User: The target is a hemerythrin-like domain-containing protein from Sphingomonas, and the sequence here may be only one domain of it. The binder is a nanobody of 119 residues.
Target: MDVASQGYAADREDRASWSRLIDDHDRIAERCVDLVALLQRRHRNCAAASRKLVDLAVLVADHLGVEDDIVDLSALATEADYAPETVERMAAELAALRRDWRVYIGRWLPTIEPADWTEFRAESEAMLERLSHQVKRESALLYDDALQTGVIATGPVELH
Starting nanobody: QVQLVESGGGLVQAGGTLKLSCAASGSISDFARMAWYRQAPGKQRELVASITSTDTTFYADSVKGRFTISKDNAENTLYLRMNSLKPEDTAVYYCKANKARGYFSDRYWGQGTQVTVSS

Predicted complex (target, then binder):
């Protein structure tokens, strides 16, 4: 009788974990858009850029800790029928992004100085695009897996 | 603590060449970024060039094509080779390093070396 109880509890934990990861990805993507928009304005607001970058760095660090504990993204990509070469490339791109993000944060935090603005903007636009692309890719994998495993449903409308 | 000491400044004629050095008291292989700045009298300090731990470089438009930033990890030294010098390049040149510490970086400055370009 305990098997049915444990299966139900695992499904509830999976739904909560899925929701947390999707929420984190949405917030990260939103913060990336906001920071890019700030960097493209004529007025060079170093203080606001510094604050937004600190907030984003904290969010990313917290998210990676949670994600590493509960998800194998390569397994998800394999289950979504990506070719083995593509799965390997995706894993390599994530590993490179993690390393580059850490170096990038250490280069620019805690504060952006006015003299550095042009360099900071150029690097940040590229880095934030990479980060945004990655979290969108991860969310797509998570949605596909959740539908296949029944963690979420498509509702009363047709399934195909 | 990291100490940075600039050298190689001096007086040079317009069109001349000069090579600045910035010796660090410790290993520079782990610095996230090193850079040269300059400050002319009565003006704000400005970025001249930077180099990252992965050897990516950035140059101010005013020096692009004339100046070259480089580093030597074995000698723990940052360089700035300045070609085709102009009187407008006259300034005190400063070395800066960003050393990562957790989620932040410690920032170190040298005391500066004077470069004077006469016409």
What does the site look like?

Model: It is mostly helical. One stretch runs through target Ile105, Gly106, Arg107 and Trp108 into a short loop at Leu109 and Pro110; a following helix presents Asp116, Thr118 and Glu119. The site therefore offers one basic residue, Arg107, close to several acidic ones. The complexes and the rankings are all computed from models; nothing here is a laboratory measurement. Numbering is sequential along each chain, not an antibody scheme. Both chains have an Arg107, so each needs its owner named.

User: Start with CDR1. Binder Arg33 packs on target Arg107 and Trp108 and forms salt bridges with target Asp116 and Glu119. What does R33N do?

Model: It ranks worse than the starting design, which remains the incumbent. With Asn33 the model finds no dependable placement for the nanobody, so there are no new contacts to read. A likely reason is charge: asparagine is polar but neutral, and cannot form salt bridges with the two target acids.

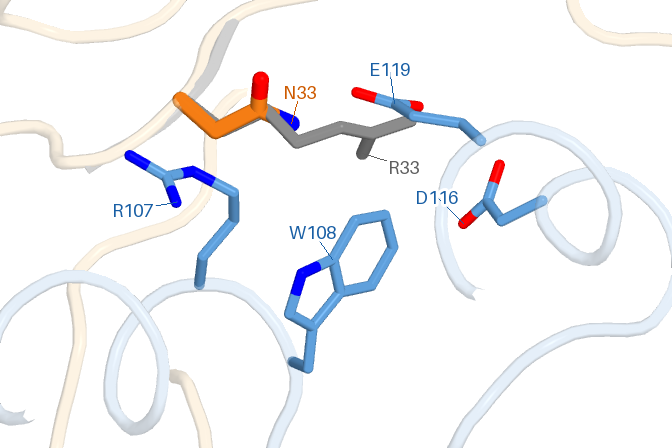
Close-up of R33N, laid onto the earlier design's pose, with the old side chain gray, the new one orange and target residues Arg107, Trp108, Asp116 and Glu119 blue. The close-ups each come from a single predicted structure, whose polar contacts are dashed; the discussion ignores those that don't recur across predictions.

User: And R33Y, which brings an aromatic ring to the same position?

Model: This design is also predicted to bind more weakly than the incumbent, so arginine stays. Again the modelled complex is too uncertain to give contacts for the new residue. Tyrosine is large and can form hydrogen bonds, but it lacks arginine's positive charge, which probably matters beside target Asp116 and Glu119.

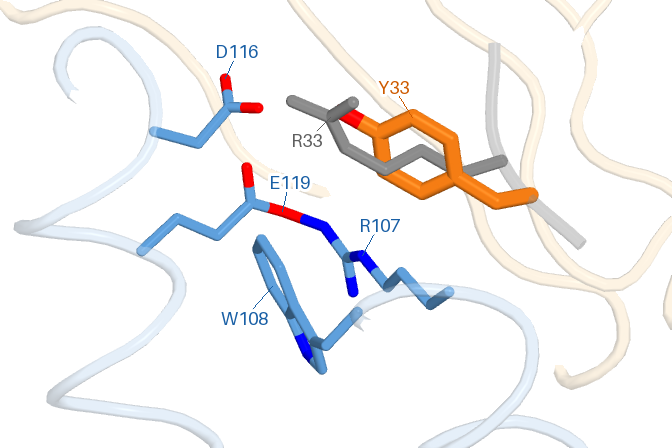
Close-up of R33Y with target residues Arg107, Trp108, Asp116 and Glu119.

User: In CDR2, binder Thr52 touches only target Arg107. What about T52Y?

Model: It ranks far better and becomes the new incumbent. Thr52 had a single packing contact; Tyr52 packs on target Arg107, Glu119 and Glu123, and hydrogen-bonds to both glutamates. Tyrosine's larger, aromatic side chain with its hydroxyl plausibly suits a spot where a basic residue and two acids lie within reach.

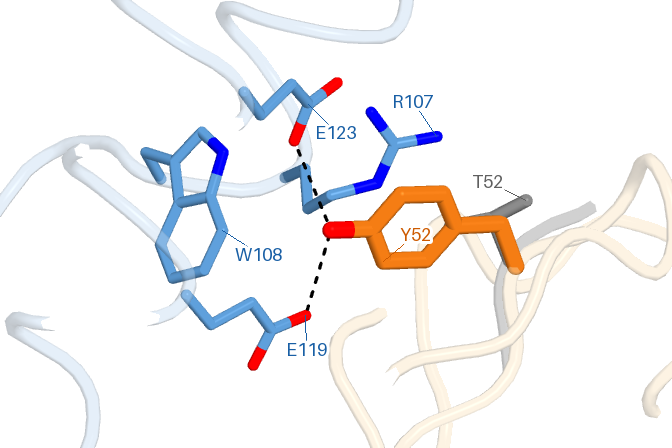
Close-up of T52Y with target residues Arg107, Trp108, Glu119 and Glu123.

User: Binder Phe58, also in CDR2, packs on target Thr118 and Glu119. How does F58G fare?

Model: Far worse than the incumbent, which keeps Phe58. Glycine has no side chain to replace the packing on those two target residues, and the model no longer places the complex with any confidence. Losing the whole ring is the probable cause, though without a trustworthy pose that remains an inference.

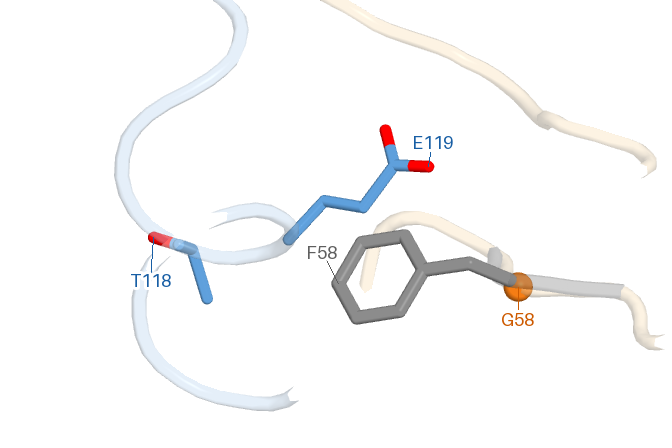
Close-up of F58G, laid onto the earlier design's pose, with target residues Thr118 and Glu119.

User: Moving to CDR3, binder Phe104 packs on target Leu109 and Pro110, the loop part of the site. What does F104Y change?

Model: Very little: the two designs rank about level, and the incumbent is kept. Tyr104 still packs on target Pro110 but loses its contact with Leu109. The added hydroxyl makes no hydrogen bond in the model, while the aromatic ring is retained, which may be why the substitution is close to neutral.

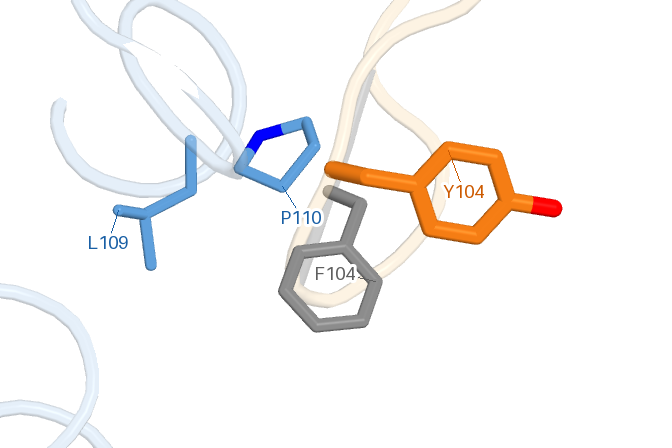
Close-up of F104Y with target residues Leu109 and Pro110.

User: Next to it, the side chain of binder Ser105 hydrogen-bonds to the backbone of target Gly106 and Leu109, and its own backbone pairs with that of Leu109. What happens with S105P?

Model: The design falls far behind the incumbent, so Ser105 stays. No reliable arrangement of the complex emerges with Pro105. Proline's side chain cannot hydrogen-bond, and its backbone is less able to than serine's, so the substitution likely undermines both kinds of contact.

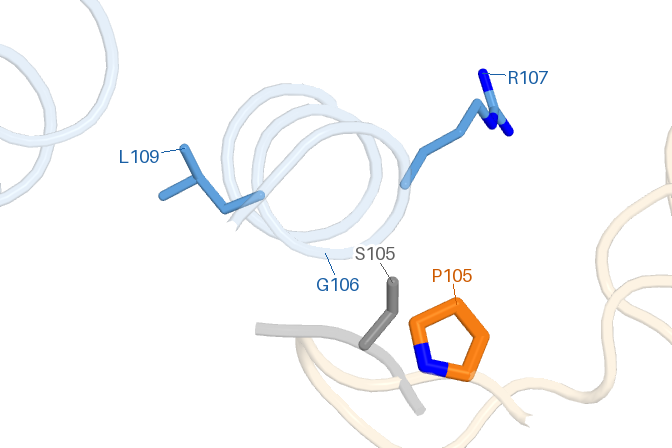
Close-up of S105P with target residues Gly106, Arg107 and Leu109.

User: Back in CDR2, the incumbent's Tyr52 reaches target Arg107, Glu119 and Glu123. What about Y52M?

Model: Methionine here is predicted to bind much more weakly, and Tyr52 is retained. The contacts of Met52 cannot be read, because the model is unsure where the nanobody sits. Methionine is fairly long but has neither an aromatic ring nor a hydroxyl, so it could not replace the hydrogen bonds to the two target glutamates.

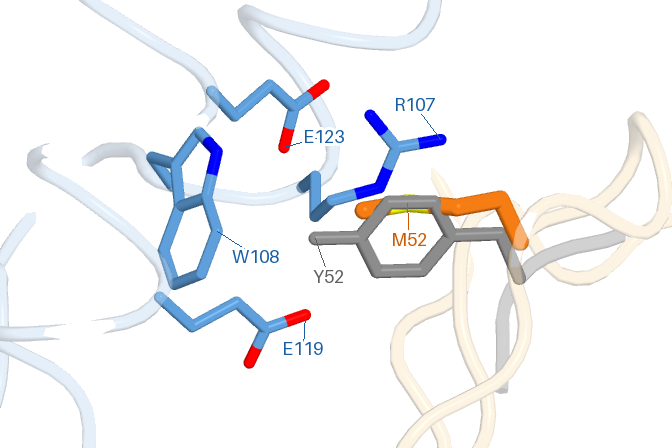
Close-up of Y52M with target residues Arg107, Trp108, Glu119 and Glu123.

User: F58L puts a smaller greasy side chain where Phe58 meets target Thr118 and Glu119. How does it rank?

Model: Far worse than the incumbent, so phenylalanine is carried on. Leucine is hydrophobic too, yet the modelled pose is lost here as it was with glycine. Both replacements remove the aromatic ring, which suggests that greasiness alone is not enough at position 58.

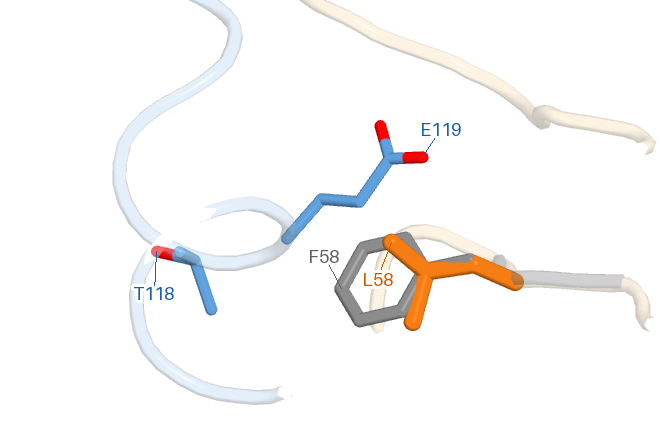
Close-up of F58L, laid onto the earlier design's pose, with target residues Thr118 and Glu119.

User: In CDR3, the side chain of binder Asn98 hydrogen-bonds to the backbone of target Arg107. What does N98D do?

Model: It ranks worse, and the incumbent stands. Asp98 makes only a faint contact with target Arg107, without the hydrogen bond. Packing thins elsewhere too: binder Ala32 loses target Arg107, Arg33 loses Trp108 and Tyr52 loses Glu119. Aspartate is close to asparagine in size but swaps a neutral amide for a negative charge, and that may be what this spot accepts poorly.

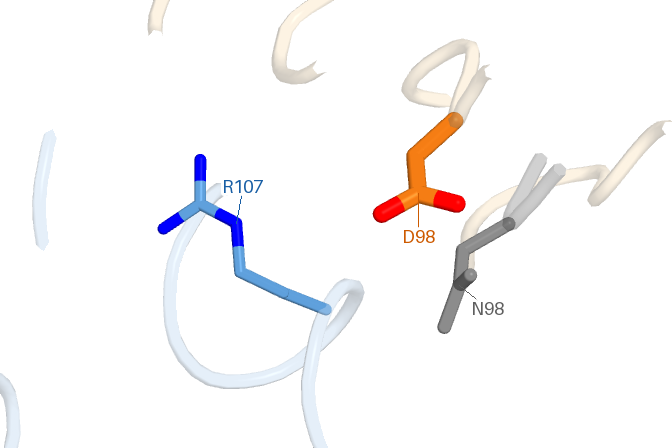
Close-up of N98D with target residue Arg107.

User: S105T is a gentler change at binder position 105, keeping the hydroxyl and adding a methyl group. Where does it land?

Model: Far below the incumbent, so Ser105 remains. Thr105 keeps its side-chain hydrogen bonds to the backbone of target Gly106 and Leu109, but the backbone-to-backbone bond with Leu109 disappears. Binder Lys96 even gains a salt bridge with target Glu113. The extra bulk may disturb the local fit, but these contacts do not fully account for so large a drop.

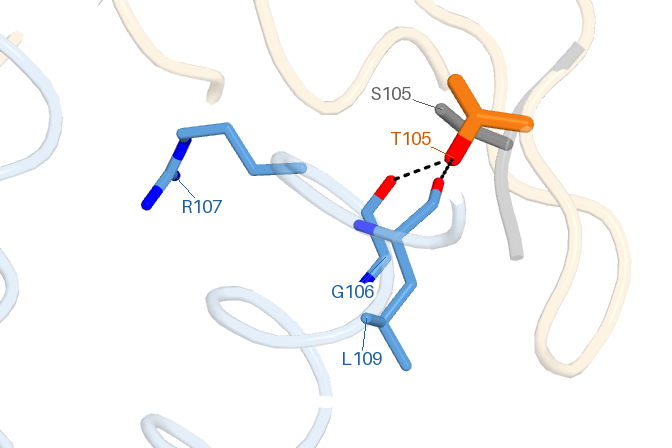
Close-up of S105T with target residues Gly106, Arg107 and Leu109.

User: In CDR1, binder Ala32 packs on target Arg107 and hydrogen-bonds to it through its backbone. What about A32N?

Model: This design ranks better and takes over as the incumbent. Its listed contacts at position 32 are unchanged: Asn32 packs on target Arg107 and keeps the same backbone hydrogen bond. Asparagine adds a polar side chain, but the model shows no new bond from it, so the contacts leave the gain unexplained.

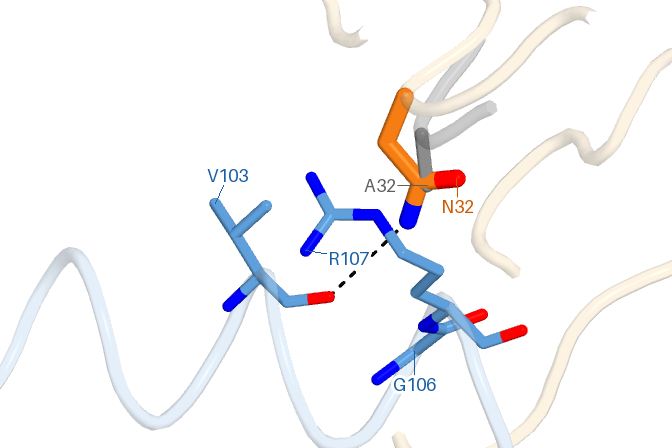
Close-up of A32N with target residues Val103, Gly106 and Arg107.

User: With Asn32 in place, what does R33S do next door, where binder Arg33 holds target Asp116 and Glu119?

Model: It ranks far worse, and the incumbent keeps Arg33. As with asparagine and tyrosine, the predicted complex gives no firm pose. Serine is small and neutral; all three replacements lack the positive charge, which is the simplest shared explanation.

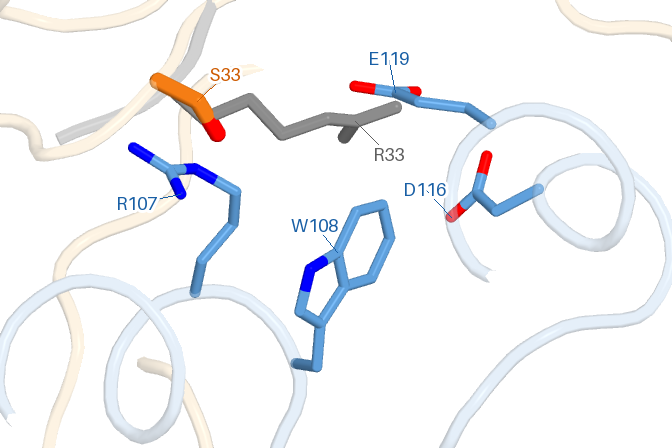
Close-up of R33S, laid onto the earlier design's pose, with target residues Arg107, Trp108, Asp116 and Glu119.

User: N32F sets a large aromatic residue against target Arg107. What is its result?

Model: A large loss in the ranking; Asn32 is kept. Phe32 leaves the model without a credible placement, so neither the packing nor the backbone hydrogen bond to target Arg107 can be confirmed. Alanine and asparagine, both much smaller, are accommodated here, so phenylalanine's bulk is a reasonable suspect.

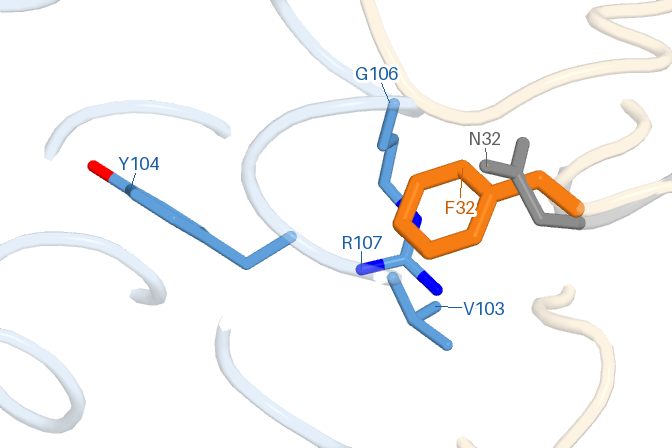
Close-up of N32F, laid onto the earlier design's pose, with target residues Val103, Tyr104, Gly106 and Arg107.

User: In this incumbent, the Ser105 side chain hydrogen-bonds to the backbone of target Gly106 alone. What about S105D?

Model: It is predicted to bind far more tightly and becomes the incumbent. Asp105 packs on target Gly106 and pairs with it backbone to backbone, in place of serine's side-chain bond. Other contacts shift as well. Binder Arg107 gains hydrogen bonds to the backbone of target Gly106 and Arg107 but loses those to Trp108 and Thr111, and binder Lys96 loses its salt bridge with target Asp116. Aspartate brings a negative charge, yet this mixture of gains and losses does not clearly explain such a large improvement.

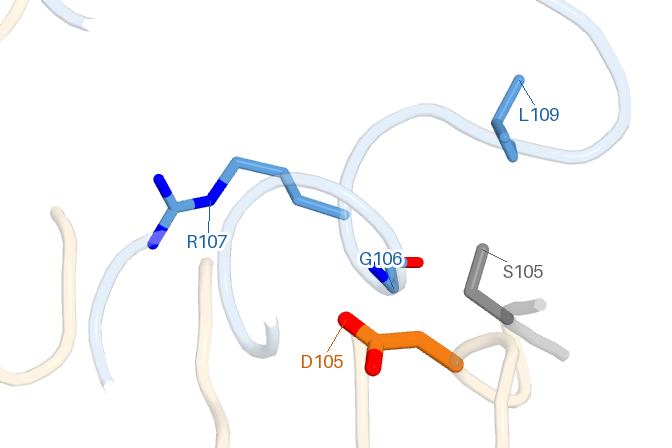
Close-up of S105D with target residues Gly106, Arg107 and Leu109.

User: Binder Tyr103 lies nearby in CDR3, lightly touching target Ala57, Ile105 and Gly106. What does Y103S do?

Model: The ranking hardly moves, so the incumbent is left as it is. Ser103 still brushes target Ile105 and Gly106 but no longer reaches Ala57, and binder Asn98 loses its hydrogen bond to the backbone of target Arg107. Because the tyrosine made only slight contact, trimming it to a small polar residue probably removes little.

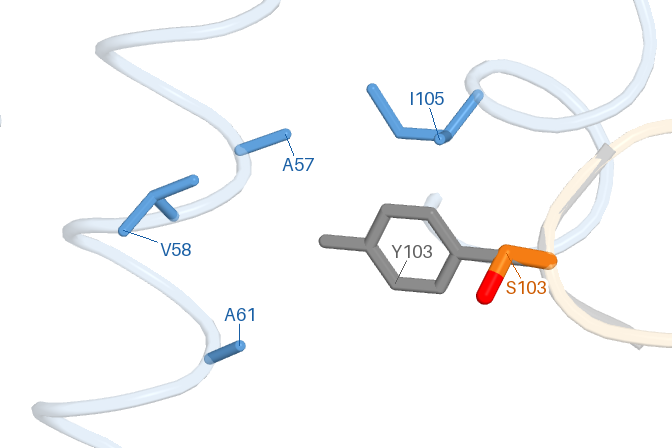
Close-up of Y103S with target residues Ala57, Val58, Ala61 and Ile105.

User: And D105L, replacing the acid that pairs with target Gly106?

Model: It ranks far worse, and Asp105 stays in the incumbent. With Leu105 the model cannot settle the complex, so the packing and backbone pairing at target Gly106 are no longer supported. Leucine is neither charged nor polar, which may suit this position poorly.

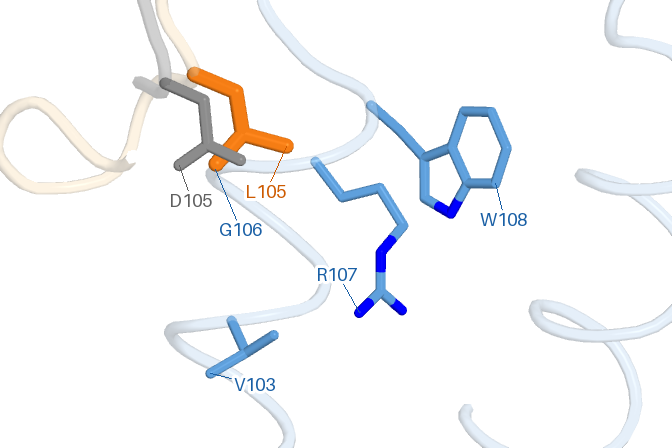
Close-up of D105L, laid onto the earlier design's pose, with target residues Val103, Gly106, Arg107 and Trp108.

User: What if Y52T returns threonine to CDR2 in this background?

Model: The design ranks worse, so the incumbent retains Tyr52. Thr52 just grazes target Arg107, and the packing and hydrogen bonds to target Glu119 and Glu123 are gone. Binder Arg107 trades its bond to the backbone of target Gly106 for ones to Trp108 and Thr111. Threonine has a hydroxyl but is small and not aromatic, so it probably cannot cover the same ground.

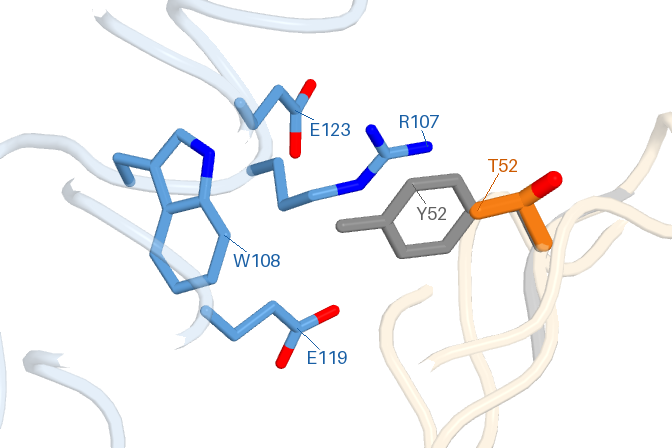
Close-up of Y52T with target residues Arg107, Trp108, Glu119 and Glu123.

User: Which design is best overall, then?

Model: The one carrying A32N/T52Y/S105D, which ranks far better than the starting nanobody.
Best design: QVQLVESGGGLVQAGGTLKLSCAASGSISDFNRMAWYRQAPGKQRELVASIYSTDTTFYADSVKGRFTISKDNAENTLYLRMNSLKPEDTAVYYCKANKARGYFDDRYWGQGTQVTVSS

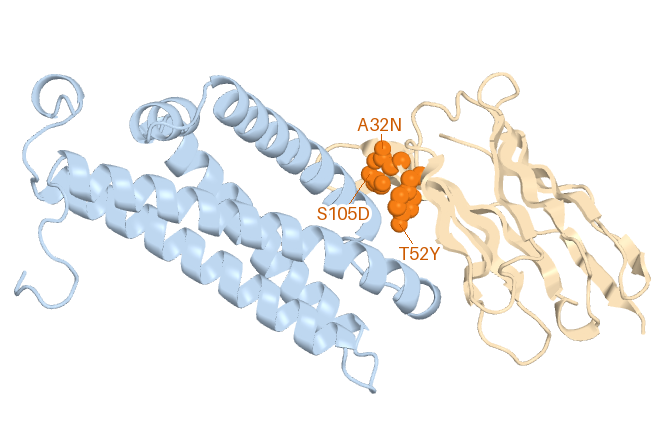
The whole final complex, with the target pale blue, the binder pale orange and the side chains that differ from the start shown as orange spheres.

User: What does this target want from a binder?

Model: The predictions favor a positive charge at binder position 33, facing target Asp116 and Glu119; the neutral residues tried there all rank lower. At 52 they favor tyrosine, which packs on target Arg107 and hydrogen-bonds to Glu119 and Glu123. Threonine and methionine both trail it. Position 58 calls for phenylalanine against target Thr118 and Glu119, since neither leucine nor glycine substitutes for it.

Against the backbone around target Gly106 and Arg107, the predictions favor aspartate at 105 and asparagine at 98. At 105, serine ranks well below aspartate, threonine and proline fall below serine, and leucine falls far below aspartate; why aspartate does so well remains unclear. Position 32 favors asparagine over alanine, also without a clear reason, and a bulky phenylalanine is best avoided.

Positions 103 and 104 look more forgiving, at least to Y103S and F104Y. Binder Tyr37, Leu47, Ser50 and Arg107 also make contacts in the final model, but no substitution tests them, so their importance is open. So is the larger question of whether any of these designs really binds.